User: The target is an FMN-binding protein of the flavin reductase domain family: MRVDVEYLEYLWPMRHYLITCGDFKGTANIIAVSFCMPVSKEPPMVACAIGKSAYSCGLIEQNGEFVVNVPPKELKRQIYYCGFHSGRFVNKFQESGLTAQTARSVKAPIIQECTAFLECQVTQAIDTGDKRLFIGTVLEAYADEDVHKGERIIEYAAGDFPRQVYGGRFA

The starting design is a 73-residue minibinder: GEKIKELLKRYAKADKEEQRKIVKELVKVVKKEFKEAKSDKEKQEIKDILFEAFVKLPMGEYFQGLADVVQSA

Folding the sequences together gives this model.
């Protein structure tokens, strides 16, 4: 016998990411998202679905760049602040207490407090219902050396996904 | 805002199946109150309620659905 479910229940777990956009030397913003996935290995590409009415959607369309910043779970408060508050009239870095730094290849900033970074150049933008799906080539991918080597252990921010999915477990 | 807070109090005490039902109602109520809000202050109050709830409660799987509803103009 089969039962009806909400479609996202079996797409978890997904990490919470912080997407930076805009121009570090001008207007920059942060939005928290979970709808982010790899879409190509060669070339390396990721896709990120952003709400069409979000301030960051316009900035990504305008500048053609975004950074995927990977936060540790200790940034939970900052993640949800960026998810529920607009950067349209405020400096999201100042308001969240997150620190902007210069990226390697893109004009959008990176977030110092995150542990891994994917700097992306948009190649396509596609409407997917209430979202705009930005497909970007990964120009740079890097992480904190001590975390990558396993010398510092962190826990990633996730959506508080269930350890079980109705009788299933992750191994 | 009072109905949103009542739903969140129920969420805090509910099991997973009940939480799903509460969130479906919460999405509807938040969408209505946000659309009907007459000032930036009223909109900010809704956003602050959701923000604090997500910090305090295990609601992360519902983040996209609720964040999308309160995206600023």
């Amino acid at each position: 016998m089969r039962v009806d479910v909400e479609y996202l229940e079996y797409l978890w777990p997904m990490r919470h990411y912080l997407i930076t956009c805009g121009d570090f030397k001008g207007t920059a913003n942060i939005i928290a998202v979970s709808f982010c996935m790899p879409v190509s290995k060669e070339p390396p590409m990721v896709a990120c679905a952003i709400g069409k009415s979000a301030y960051s959607c316009g900035l990504i369309e305008q500048n053609g760049e975004f950074v995927v910043n990977v936060p540790p779970k200790e940034l939970k408060r900052q993640i949800y602040y960026c998810g529920f508050h607009s950067g349209r009239f405020v400096n999201k870095f100042q308001e969240s207490g997150l620190t902007a730094q210069t990226a390697r290849s893109v004009k959008a900033p990176i977030i110092q407090e995150c542990t891994a970074f994917l700097e992306c150049q948009v190649t396509q933008a596609i409407d997917t219902g209430d979202k705009r799906l930005f497909i970007g080539t990964v120009l740079e991918a890097y992480a904190d050396e001590d975390v990558h080597k396993g010398e510092r252990i962190i826990e990633y921010a996730a959506g508080d996904f269930p350890r079980q999915v109705y009788g299933g477990r992750f191994a | 805002g009072e109905k949103i807070k009542e739903l969140l109090k129920r969420y805090a005490k509910a099991d997973k199946e009940e939480q799903r039902k509460i969130v479906k109602e919460l999405v509807k109520v938040v969408k209505k109150e946000f659309k009907e809000a007459k000032s930036d202050k009223e909109k900010q109050e809704i956003k602050d309620i959701l923000f604090e709830a997500f910090v305090k409660l295990p609601m992360g799987e519902y983040f996209q659905g609720l964040a999308d509803v309160v995206q600023s103009a």

What does the site look like?

Reply: The structures and binding changes here all come from computer predictions, not lab measurements. Binder helices 3 and 4 lie against a target helix bearing Arg77, Tyr80, Tyr81 and Phe84, covering it with Leu50, Phe51, Phe54, Phe63 and their neighbours. Around this patch, the binder makes polar contacts with target residues including Glu9, His85 and Lys131.

User: Are the binder substitutions Glu52→Gln and Met59→Phe expected to increase affinity?

Reply: No, a decrease is expected. Glu52 in helix 3 forms a salt bridge with target Arg77 that neutral glutamine cannot keep, while loop residue Met59 only grazes target Gly159 and Asp160. This candidate cannot be placed reliably on the target, so the cause is uncertain.

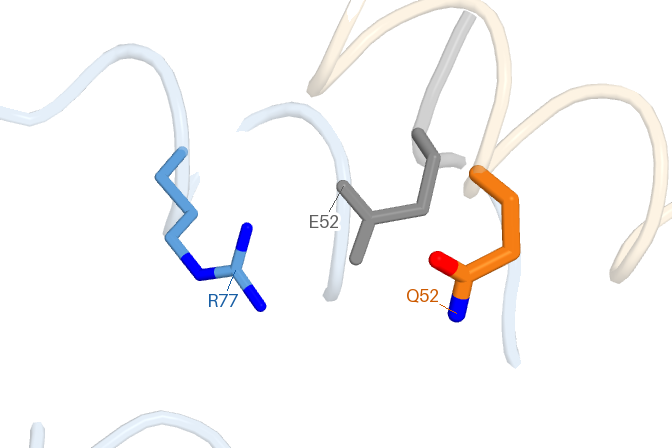
Glu52→Gln beside target Arg77, with the old side chain gray, the new one orange and the target blue. Here and below, any dashes link polar atoms that lie close in one sampled model; the discussion ignores those that don't recur across predictions.

User: Is Leu57→Glu an upgrade over the running best?

Reply: No, it is predicted to be a sideways move, so the starting design stays. In helix 3, leucine brushes target Lys76 and Asp160, and glutamate brushes only Lys76, without forming a salt bridge. Binder Glu61 loses its backbone hydrogen bond to target Gly159 at little apparent cost.

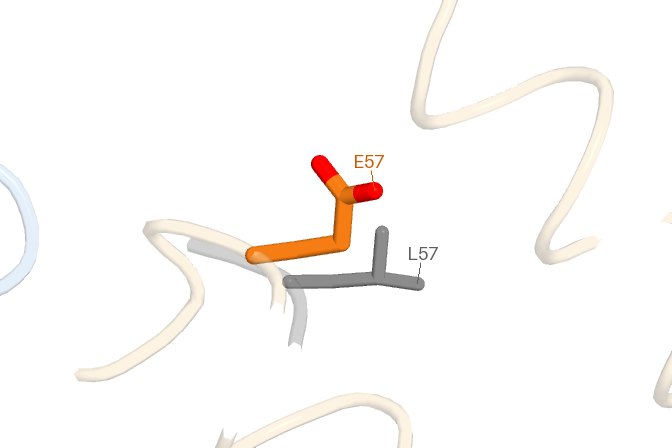
Leu57→Glu in close-up.

User: Should Gln64→Met be avoided?

Reply: Not necessarily; it is predicted to be neutral, though it is not kept. In helix 4, glutamine hydrogen-bonds to the target's Ser34 backbone and touches Phe35, whereas methionine rests against target Ala32 and Val33. The new packing may offset the lost contacts.

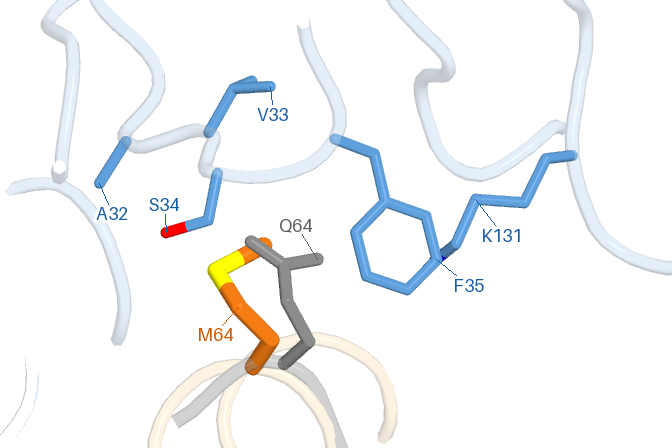
Gln64→Met with target Ala32, Val33, Ser34, Phe35 and Lys131.

User: Evaluate Leu50→Lys with Ala73→Glu: better binder, worse binder, or equivalent?

Reply: A far worse binder, by prediction. Leu50 in helix 3 sits against target Phe84, while terminal Ala73 scarcely reaches target Arg88. Putting a charge into the hydrophobic patch is the likelier problem, but the substitutions come together and no dependable bound structure emerges.

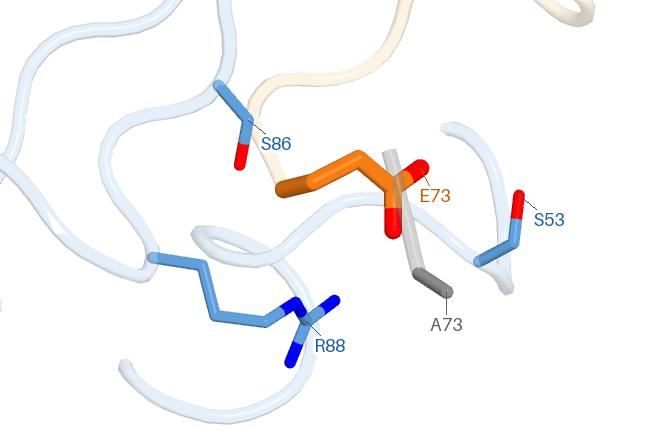
Ala73→Glu laid onto the earlier design's pose, with target Ser53, Ser86 and Arg88.

User: Does Asp48→Gln with Ala67→Lys improve binding?

Reply: Yes, predicted binding improves, and this becomes the running best. Position 48 in helix 3 keeps its hydrogen bond to target His85. In helix 4, Lys67 retains alanine's contact with target Phe84, adds Gly83 and hydrogen-bonds to the Ala32 backbone. Its reach may outweigh hydrogen bonds lost elsewhere, though either substitution could be responsible.

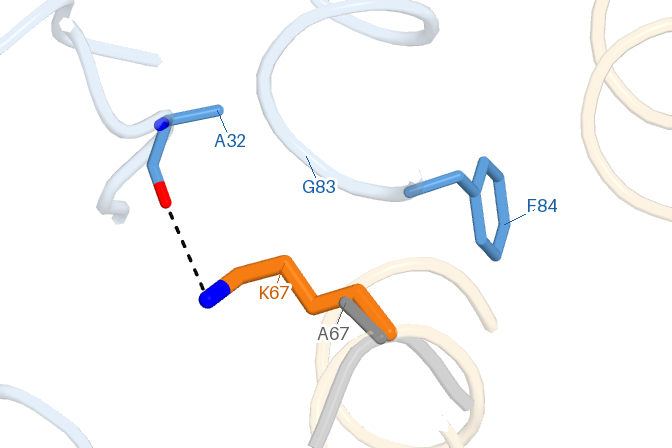
Ala67→Lys with target Ala32, Gly83 and Phe84.

User: Consider Arg20→Ala with Glu52→Arg. Does it raise, lower, or preserve binding?

Reply: It lowers predicted binding. Arg20 in helix 2 gives up its salt bridge with target Glu9, and alanine offers no replacement. Position 52 has no lasting target contact in either the running best or this candidate, so the lost bridge is the more plausible cause.

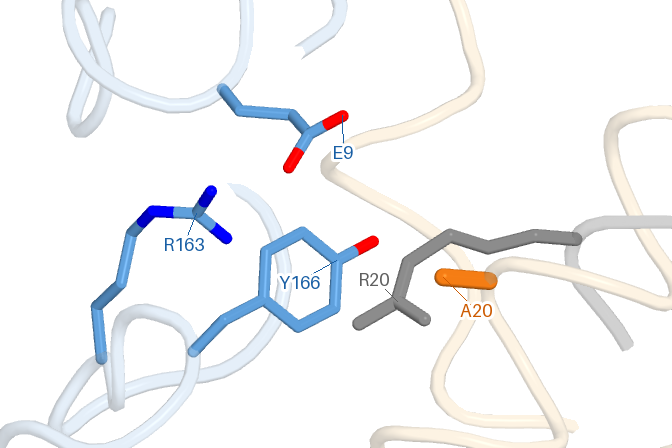
Arg20→Ala with target Glu9, Arg163 and Tyr166.

User: Is Phe54→Leu expected to increase affinity?

Reply: No, a decrease is expected. Phe54 in helix 3 nestles against target Tyr80 and Phe84. With leucine the binder's placement becomes uncertain, suggesting that a smaller, nonaromatic side chain fits those rings less well.

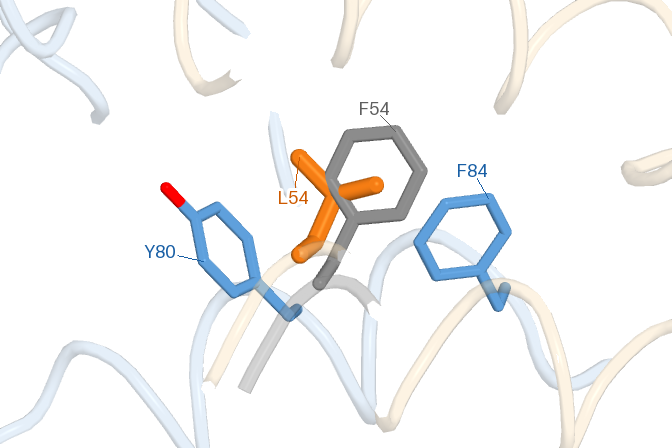
Phe54→Leu with target Tyr80 and Phe84.

User: Is Glu61→Arg with Leu66→Val an upgrade?

Reply: No, it is computed to be a sideways move, and neither helix 4 substitution is kept. Position 61 trades contacts with target Asp160 and Pro162 for Phe161 and a backbone hydrogen bond with Gly159. Valine, like leucine, touches target Phe84.

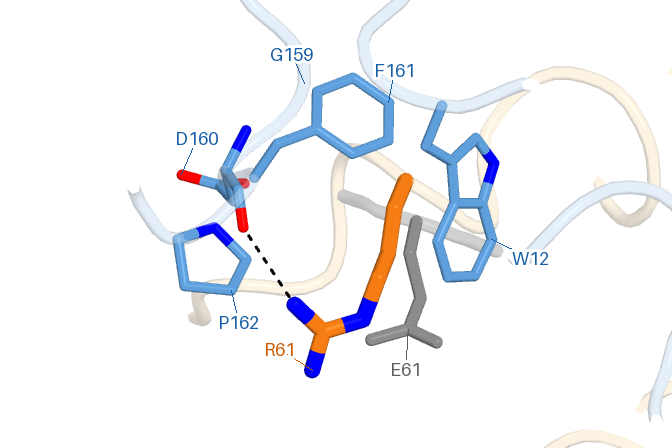
Glu61→Arg with target Trp12 and Gly159 through Pro162.

User: Should Pro58→Asp be avoided?

Reply: No, it boosts predicted binding and joins the running best. Neither residue holds a steady target contact from this loop, but binder Gln64 gains a hydrogen bond to target Ser34, and binder Lys67 reaches target His16. Replacing rigid proline may let helix 4 settle differently.

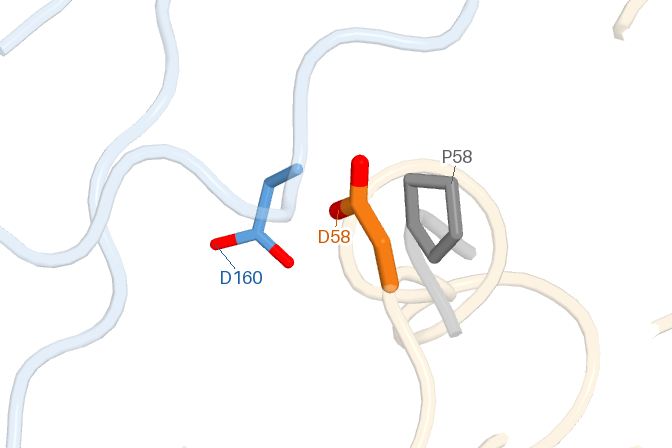
Pro58→Asp with target Asp160.

User: Evaluate Phe51→Met: better, worse, or equivalent?

Reply: Far worse in predicted binding. From helix 3, phenylalanine spans target Arg77, Tyr80, Tyr81, Phe84 and His85, while methionine reaches only the tyrosines. Binder Gln48 also loses its hydrogen bond to target His85. The broad ring appears to anchor this patch.

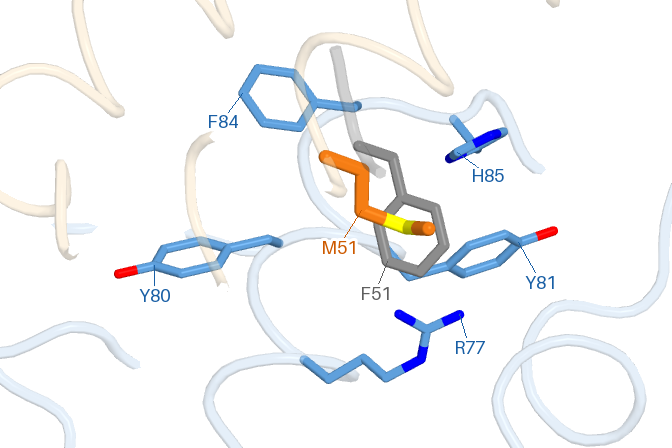
Phe51→Met with target Arg77, Tyr80, Tyr81, Phe84 and His85.

User: Does Phe54→Tyr with Tyr62→His improve binding?

Reply: No, it makes predicted binding far worse. Tyr54 still meets target Tyr80 and Phe84, and position 62 in helix 4 has no stable target contact either way. The contacts do not explain so large a drop; a poorly accommodated hydroxyl or a disturbed binder fold might.

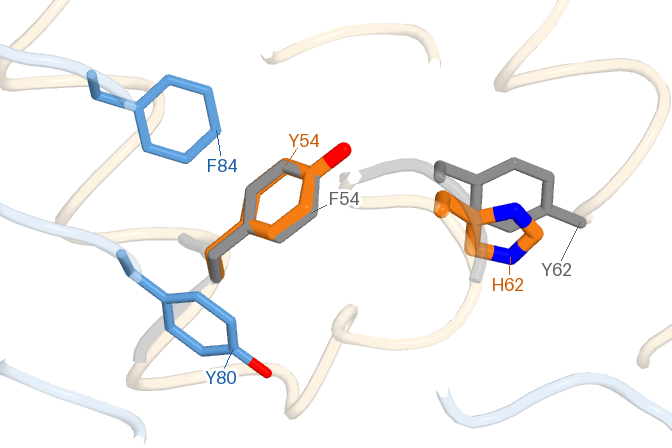
Phe54→Tyr and Tyr62→His with target Tyr80 and Phe84.

User: Consider Gln48→Thr with Leu66→Tyr. Does it raise, lower, or preserve binding?

Reply: It lowers modelled binding. Threonine loses glutamine's hydrogen bond to target His85, tyrosine keeps leucine's contact with target Phe84, and binder Lys67 slips off target His16. The missing bond or the added bulk could be responsible.

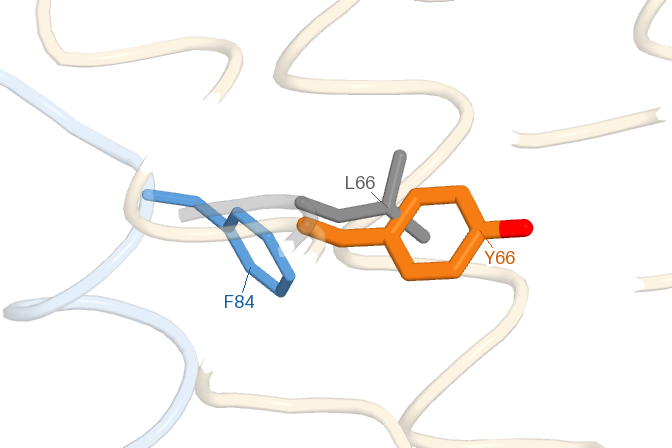
Leu66→Tyr with target Phe84.

User: Is Phe34→Leu with Gly60→Tyr expected to increase affinity?

Reply: Yes, an increase is expected, and both are carried forward. Binder position 34 in helix 2 makes no lasting target contact before or after. In helix 4, Gly60 only skims the target, whereas tyrosine lies against its His16, Lys76, Tyr80 and Ala157 through Gly159. It hydrogen-bonds to His16 and, through its backbone, to Tyr80.

Binder Asp58 also gains a salt bridge with target Lys76 and a hydrogen bond to Tyr80, although binder Lys67 loses its bond to target Ala32. Filling unused space probably helps, but tyrosine is not tested alone.

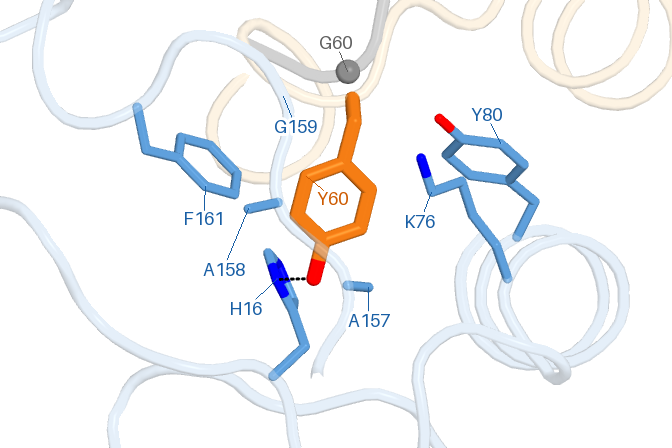
Gly60→Tyr with target His16, Lys76, Tyr80, Ala157 through Gly159, and Phe161.

User: Is Gln44→Ile with Asp58→Thr an upgrade?

Reply: No, it is a predicted downgrade. Position 44 in helix 3 touches target Phe89 either way, but threonine loses aspartate's bonds to target Lys76 and Tyr80. That suggests the negative charge now suits this loop position.

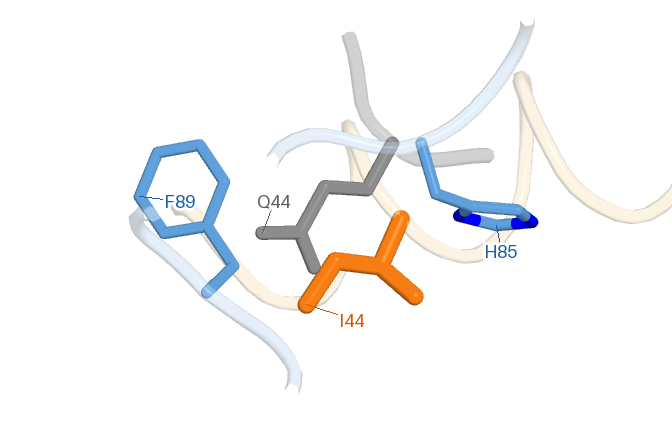
Gln44→Ile with target His85 and Phe89.

User: Should Phe54→Trp be avoided?

Reply: Yes, predicted binding drops. Tryptophan touches target Tyr80 and Phe84 just as phenylalanine does, so the contacts alone give no reason. Alongside the leucine and tyrosine candidates, this suggests a space closely fitted to phenylalanine.

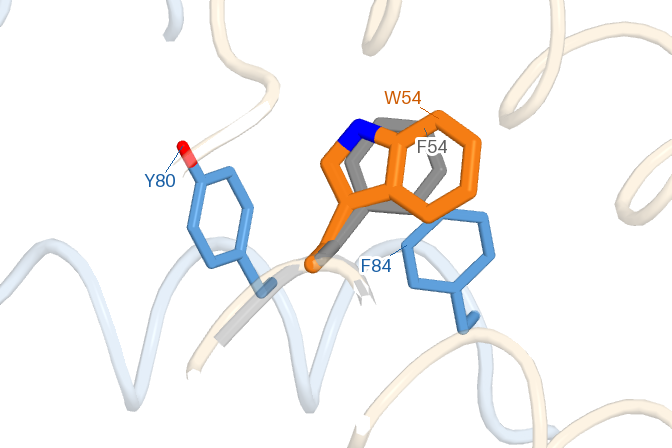
Phe54→Trp with target Tyr80 and Phe84.

User: Evaluate Lys47→Met with Ala73→Ser: better, worse, or equivalent?

Reply: A better binder by prediction, and the new running best. In helix 3, lysine touches target Phe84, while methionine also covers His85 and Phe89. Position 73 loses a backbone hydrogen bond to target Ser53. A flexible, uncharged side chain among those rings plausibly explains the gain, though the pair is not separated.

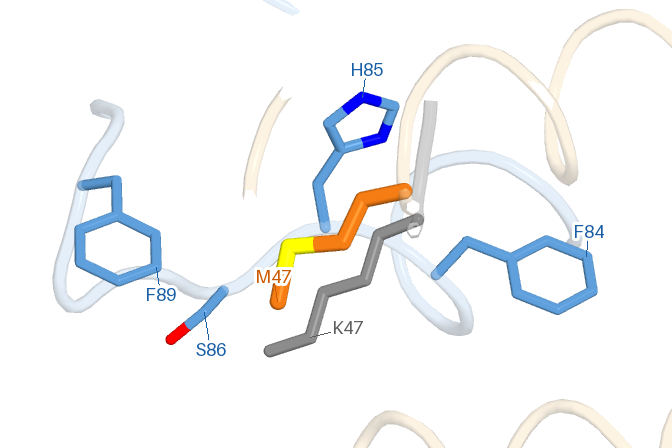
Lys47→Met with target Phe84, His85, Ser86 and Phe89.

User: Which design is best overall, and what does this target want?

Reply: The best carries Phe34→Leu, Lys47→Met, Asp48→Gln, Pro58→Asp, Gly60→Tyr, Ala67→Lys and Ala73→Ser, and is predicted to bind far better than the start.

Its sequence is: GEKIKELLKRYAKADKEEQRKIVKELVKVVKKELKEAKSDKEKQEIMQILFEAFVKLDMYEYFQGLKDVVQSS

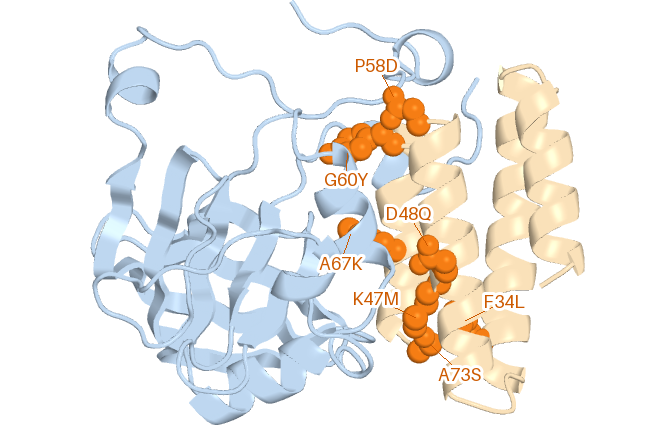
The final complex, with the target pale blue, the binder pale orange and side chains that differ from the start as orange spheres.

The predictions favor a close hydrophobic fit around target Tyr80 and Phe84. Binder Phe51 and Phe54 are central, joined by Met47, Leu50, Leu66 and the untested Phe63 and Val70.

Around that core, they favor side chains that reach polar partners: Gln48 for target His85, Asp58 for target Lys76 and Tyr80, and Tyr60 for target His16. The long Lys67 adds packing near target Ala32. Several of these arrive in pairs, so their individual contributions are inferred. Binder positions 57, 61 and 64 tolerate the substitutions tried.

The predictions argue most clearly against replacing Phe51 or Phe54, even with the similar hydrophobic residues tried. Paired candidates also caution against a charge at binder position 50, threonine at 48 or 58, and losing Arg20's salt bridge to target Glu9.